User: The target is a peptidase M10 metallopeptidase domain-containing protein from Bacillales: MLRKRAKFATGLFTVVASLSFLTTSAFADHLGGKWDVYNVIYEDINLTSKYSRVLWSAADEWNAISEINLSPADDETGYIAVKHQPKTEDYNLGRTGLYGLGMPYDEMGRLNRGPYASADLIIVRYTCDPLDTTDTIKTITHEFGHTLGLAHTSDTSIDSIMDKSDVFKVRIEGPTRYDRNELRALYD

The starting binder is a nanobody, numbered sequentially rather than by an antibody scheme: DVQLVESGGGLVQAGGSLRLSCAASGFTYVPLQMYWGRQAPGKGREWVSGIRYFTGRTAYASSVKGRFTISRDNAKNTLYLQMNNLKPEDTALYYCARYVLDESFEGSEYWGQGTQVTVSS

Here is the predicted structure of the unmutated complex.
């Protein structure tokens, strides 16, 4: 999930799950869980051409490592549902500054719990429609990172496609060495 | 401020059907997932079924798969559970829940008070 600003301290008030990040020593930037298959199939669900044309490019950025493979579904239901939120929908995420969501789920539908059985990748058209092709690809690549189990990068001094607040930096063209290392650590 | 209100419970004979509804109000944050759980007397809570808000993808506990159908109407902010071929072991307090995402990217889970379903043999 991509947002304009990182906010952490507001979580002191009654975290419902009580199991949220109260620990101060975690260094891994992982959501919780992973896929237990090599080929993770994604499905384009009625995307407009702006997003459909770049979907493969965004997914393929992660295929540079050998531990997992994102590939499109051919006339079949994919594990990862890729869908956009229209501009006119109620509860429009774009009004809060969000560009997208990447949400992996286990077989029981529990968010950020493994082994993953499915995921949703939501492209927010309200915020994404004005983006150029490069930043559109970066946004979708970022959300694919979440569907693979990567959290936002906790160290703001490191260039990362998983940066919460500034993934559109010119020097970030896709997953960085840091991002690839985090993915390898998760899957091996 | 936020409310989840279940309805549609009652007494039904084994083999019968019921349709539960859950009306949501007061939520200003984006729902990610809506689901049904149940609690039988003397037992812990059991996850029954969930539906993802944006994609409509669903999941079911093995004990109800094929008999129960979850659905929603986002325009009416209402979640449904169609329960068919009911069995005495389905007797429980059924509650709906909503997992929402706040602006800090942290999830909060909200529950309704529940509606009683009793299946007589």
């Amino acid at each position: 999930m991509l947002r304009k600003r990182a906010k952490f301290a507001t979580g002191l008030f009654t975290v419902v799950a009580s199991l949220s990040f109260l620990t101060t020593s975690a260094f891994a930037d992982h959501l919780g869980g992973k896929w237990d298959v090599y080929n993770v199939i994604y499905e384009d669900i009625n995307l407009t051409s702006k997003y459909s044309r770049v979907l493969w490019s965004a997914a393929d950025e992660w295929n540079a490592i050998s531990e997992i493979n994102l590939s499109p579904a051919d006339d079949e239901t994919g594990y990862i549902a890729v869908k956009h939120q229209p501009k006119t929908e109620d509860y429009n995420l774009g009004r809060t500054g969000l560009y997208g969501l990447g949400m992996p789920y286990d077989e029981m539908g529990r968010l950020n719990r493994g082994p993953y059985a499915s995921a949703d990748l939501i492209i927010v058209r309200y915020t994404c429609d004005p983006l150029d092709t490069t930043d559109t690809i970066k946004t979708i690549t970022h959300e694919f990172g979440h569907t693979l189990g990567l959290a936002h990068t906790s160290d703001t001094s490191i260039d990362s496609i998983m940066d919460k607040s500034d993934v559109f930096k010119v020097r970030i063209e896709g997953p960085t060495r840091y991002d690839r290392n985090e993915l390898r650590a998760l899957y091996d | 401020d936020v409310q989840l209100v279940e309805s549609g419970g009652g007494l039904v004979q084994a083999g019968g059907s019921l349709r539960l509804s859950c009306a949501a109000s007061g939520f200003t944050y984006v729902p990610l997932q809506m689901y049904w759980g149940r609690q039988a007397p003397g037992k812990g809570r059991e996850w029954v079924s969930g539906i993802r808000y944006f994609t409509g993808r669903t999941a079911y506990a093995s004990s109800v798969k094929g008999r129960f159908t979850i659905s929603r109407d986002n325009a009416k902010n209402t979640l449904y559970l169609q329960m068919n071929n009911l069995k005495p072991e389905d007797t429980a307090l059924y509650y709906c829940a909503r997992y929402v995402l706040d602006e800090s990217f942290e999830g909060s889970e909200y529950w309704g008070q529940g509606t009683q379903v009793t299946v007589s043999s």

Where does it sit?

Model: CDR2 lies against target strands around K83 and D120, while CDR1, CDR3 and the framework reach target L93, M103 and the loop from M108 to L111. All structures and binding effects here come from computation, not experiment.

User: What does L32I/D102P/F105L/S108K do?

Model: Binder L32 rests on target M103; the others, in CDR3, lack lasting contacts. Predicted binding is essentially unchanged, so the start remains the running best. The pose shifts, but I32 still meets M103, suggesting either aliphatic side chain fits.

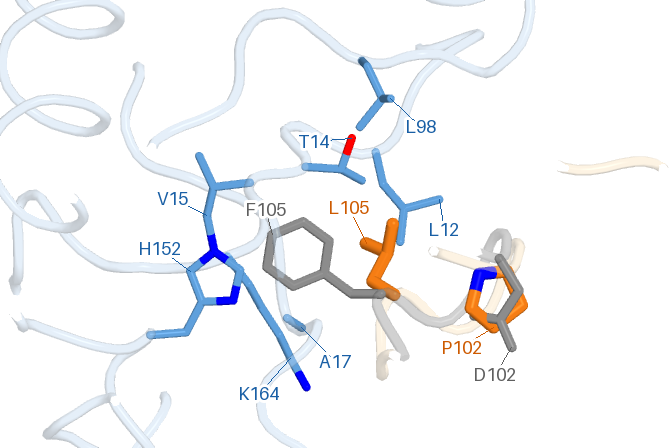
F105L/D102P near target L98, H152 and K164, with old side chains gray, new ones orange and target residues blue. Throughout, dashed lines are the polar contacts of just the one model drawn; only those that persist from model to model count as bonds in the text.

User: And L101E/S104N?

Model: In CDR3, L101 grazes the target's own L101, and S104 grazes target K164. Predicted affinity falls sharply, with no reliable pose. Placing a charge beside a leucine may be costly, though neither replacement is isolated.

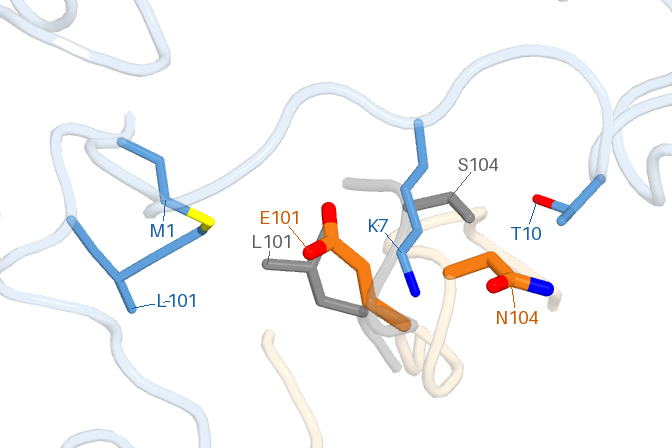
L101E/S104N overlaid on the earlier pose, near target K7, T10 and L101.

User: How about R52S/E103R/S104T/E109D?

Model: R52 in CDR2 lies against target Y105, hydrogen-bonds to S118 and forms a salt bridge with D120; the others make little or no contact. The variant ranks about the same and is set aside. S52 only brushes target Y105, but the binder docks differently, which may offset the losses.

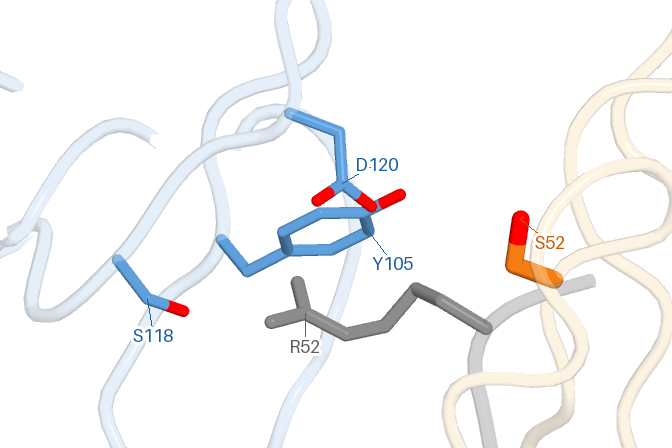
R52S beside target Y105, S118 and D120.

User: What happens with R57W/F105V?

Model: R57 in CDR2 pairs with target E43, touches A81 and hydrogen-bonds to the G78 and Y79 backbone; binder F105 has no steady partner. This ranks far worse and cannot be placed confidently. Tryptophan cannot reproduce arginine's charged network, a likely cause, although F105V may contribute.

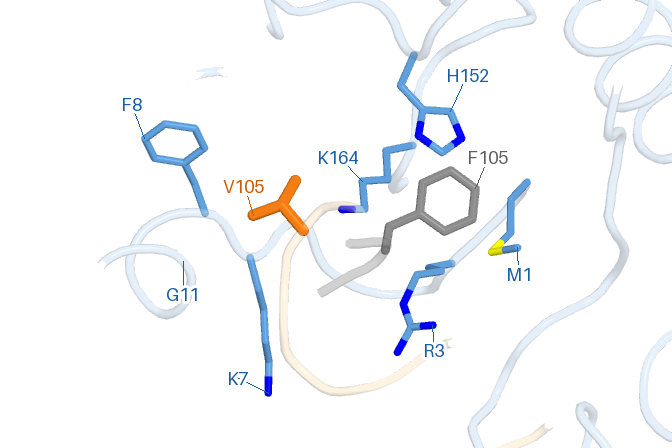
F105V overlaid on the earlier pose, near target K7, F8 and H152.

User: And A59K?

Model: A59 in CDR2 sits against target M108. Predicted binding stays about level, so alanine is kept. Lysine merely skims target E107 in a shifted pose, apparently gaining little from the opposite charge.

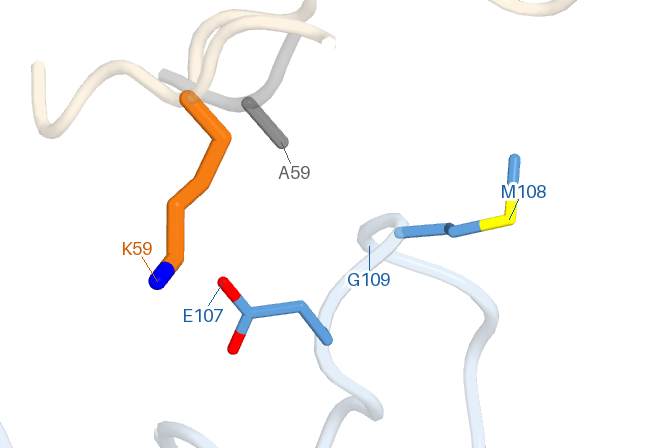
A59K beside target E107, M108 and G109.

User: What about Q33I/F54G?

Model: Q33 in CDR1 hydrogen-bonds to the target's G109 backbone. F54 in CDR2 nestles among target Q85, L93, L101 and I122, its backbone bonding to K83. Predicted binding is greatly reduced, and no dependable pose emerges. Glycine would leave that largely hydrophobic patch uncovered, though Q33I could also matter.

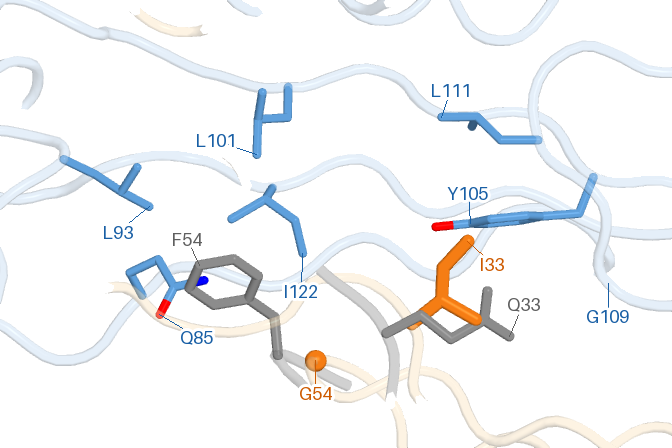
Q33I/F54G with target L93, L101, G109 and I122.

User: What does F105N do alone?

Model: F105 in CDR3 has no stable hold on the target. Predicted affinity rises sharply, making this the running best. N105 hydrogen-bonds to target T96, both side chain and backbone, and leans on L98; as the pose shifts, binder E106 pairs with target K164. A small amide seems to suit this loop, offering bonds that phenylalanine's ring cannot.

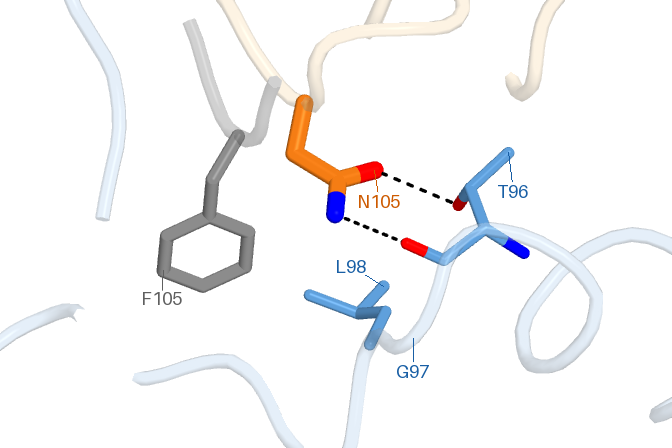
F105N near target T96, G97 and L98, with the old binder overlaid on the new pose.

User: With N105 carried forward, what about R52L?

Model: R52 still engages target Y105, S118 and D120. The variant ranks far worse, without a trustworthy pose. Leucine cannot make the polar bonds, but the earlier serine variant coped without them, so their loss is probably only part of the explanation.

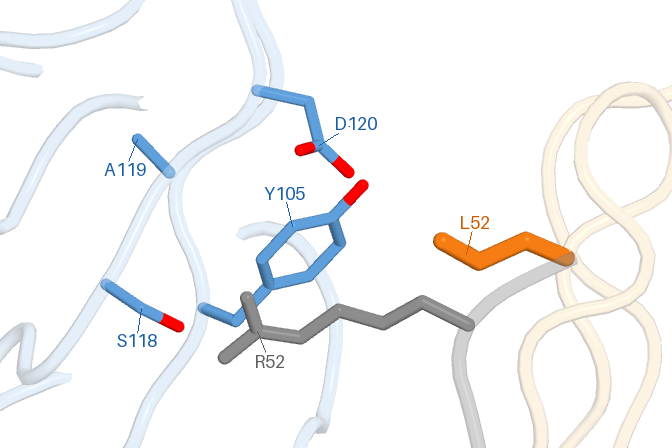
R52L beside target Y105, S118 and D120.

User: And E103N/E109I?

Model: In CDR3, E103 lightly touches target T96, and E109 brushes target R5 and A6. The pair is expected to reduce affinity greatly. N103 still grazes T96 and I109 gains a backbone bond with A6, but the pose moves and binder N105 loses its packing against target L98. Removing negative charge near the target's basic N-terminus may hurt.

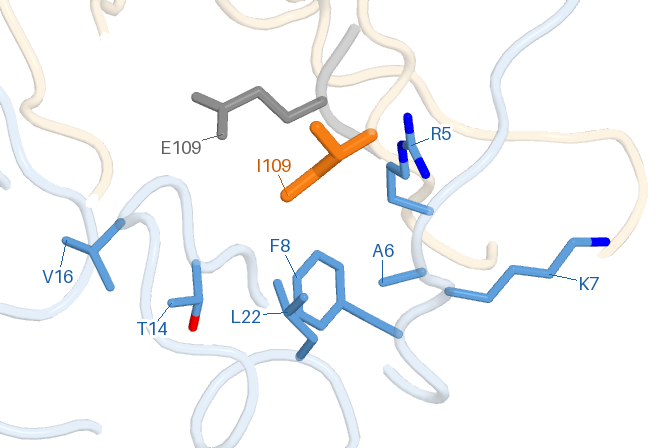
E109I near target R5, A6, K7 and F8.

User: How does R52N/Y99H/N105G/S108A fare?

Model: Binder R52 and N105 hold the partners just described, Y99 rests on target L111, and S108 skims target R3 and K7. It ranks worse. N52 hydrogen-bonds to target Y105, H99 retains L111, and G105's backbone bonds to target H152. Losing the bonds to target D120 and T96 plausibly outweighs these gains, but the effects cannot be separated.

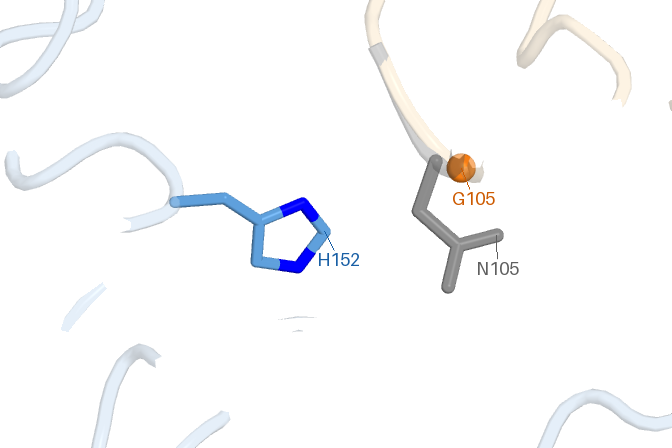
N105G near target H152, with the old binder overlaid on the new pose.

User: What about Y99L/S108E?

Model: Again, Y99 meets target L111, and S108 lies by target R3 and K7. Predicted binding is improved, and both replacements join the running best. In a shifted pose, L99 just reaches target L19 and L111, and E108 just reaches target R5. An acid may complement that basic stretch, but such faint contacts explain little.

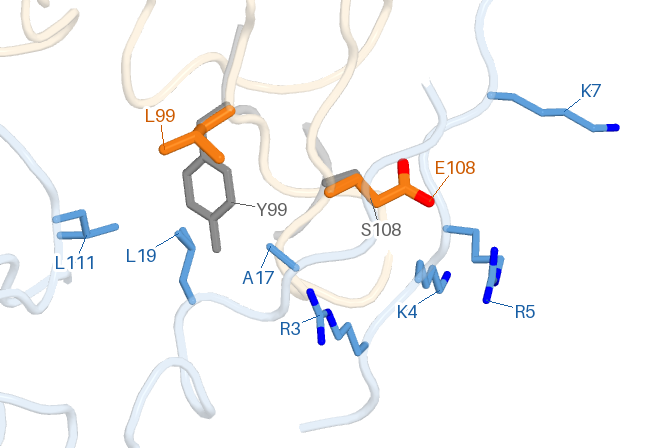
Y99L/S108E near target R5, K7, L19 and L111.

User: And T55S?

Model: T55 in CDR2 fits against target K83 and D120, hydrogen-bonding to the latter. Predicted affinity falls steeply, leaving the pose uncertain. Serine keeps the hydroxyl, so threonine's methyl probably supplies packing or orients that bond.

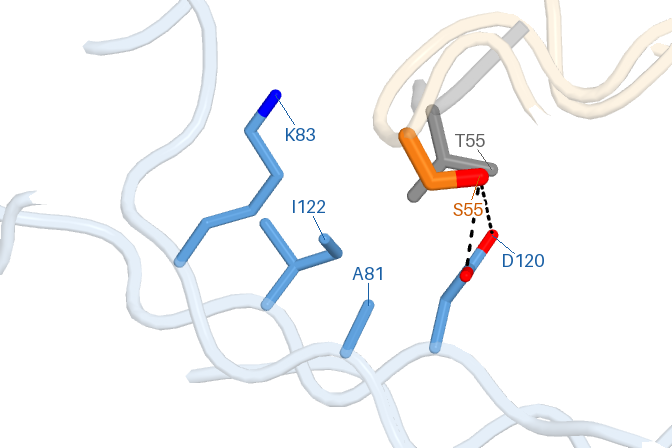
T55S among target A81, K83, D120 and I122.

User: What follows from F54M/L101M/E106M/E108Q?

Model: Binder F54 covers its hydrophobic patch, L101 meets target L101, E106 touches target L2, and E108 grazes target R5. Predicted binding is reduced. M54 keeps target K83, L93 and I122 but loses Q85 and L101. Binder M101 keeps its partner, M106 has none, and Q108 hydrogen-bonds to R5. Flexible methionine may cover the patch less well than a ring, though the other replacements could contribute.

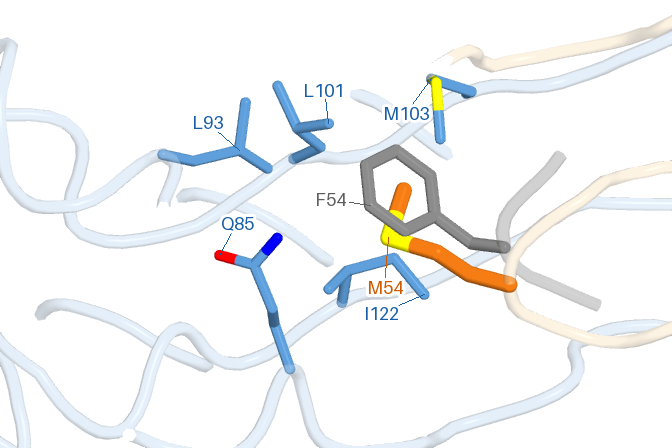
F54M among target Q85, L93, L101 and I122.

User: And T55N/L99R?

Model: T55 holds target K83 and D120, while L99 brushes target L19 and L111. The variant ranks far worse, with no convincing pose. Asparagine, like serine, lacks threonine's methyl, and arginine brings charge toward leucines; either could be responsible.

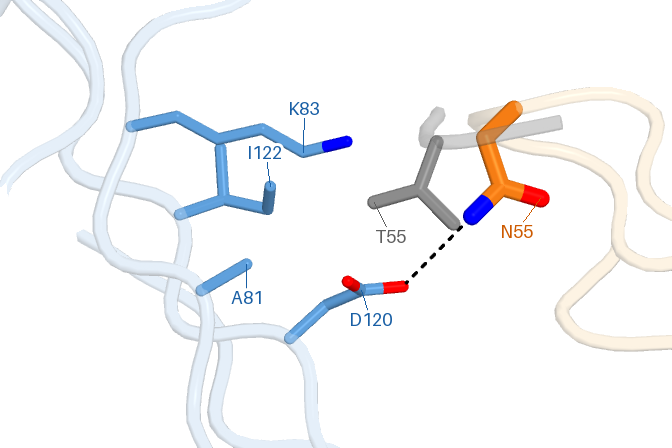
T55N among target A81, K83, D120 and I122.

User: What does Q33L/L101I/S104R/G107M do?

Model: Binder Q33 bonds to the target's G109 backbone and L101 touches target L101; S104 and G107 lack steady partners. The combination is expected to enhance affinity and becomes the running best. With the pose shifted, L33 lies on target Y105 and I101 on target L98, while M107 meets target L111 and pairs backbones with F8. Added hydrophobic packing may outweigh R104's proximity to the like-charged target K7, but no replacement can be credited alone.

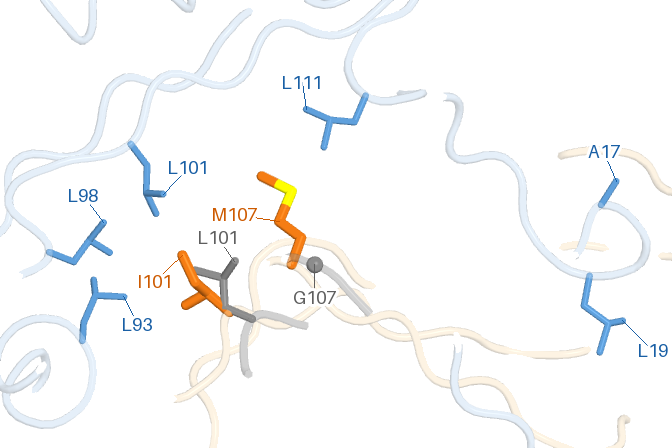
L101I/G107M near target L19, L98, L101 and L111.

User: Which design is best overall?

Model: The one carrying Q33L/Y99L/L101I/S104R/F105N/G107M/S108E: DVQLVESGGGLVQAGGSLRLSCAASGFTYVPLLMYWGRQAPGKGREWVSGIRYFTGRTAYASSVKGRFTISRDNAKNTLYLQMNNLKPEDTALYYCARLVIDERNEMEEYWGQGTQVTVSS

It ranks far better than the start, with a confidently predicted interface. Here binder E108 forms salt bridges with target R5 and K7, and framework R45, W47 and W111 lie along the target's N-terminal region.

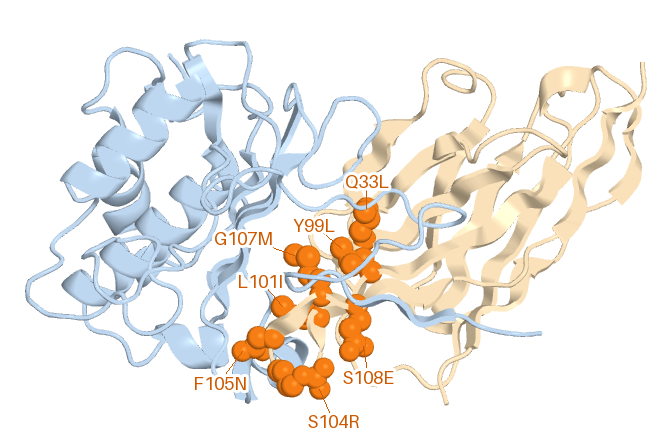
The final complex, target pale blue and binder pale orange, with side chains that differ from the start as orange spheres.

User: So what does this target want from a binder?

Model: In CDR2, the predictions favor aromatic F54 against target L93 and I122, threonine at 55 and arginine at 52 around target D120, and arginine at 57 facing target E43. In CDR3, they favor the small amide of N105 at target T96. Less certainly, since these were changed in groups, they favor hydrophobic side chains at binder positions 33, 99, 101 and 107, and acids at 108 and 109 near the target's basic N-terminus. They disfavor leucine at binder position 52 and even serine at 55, and probably also losing the ring at 54, tryptophan at 57, or charge at 99 or 101.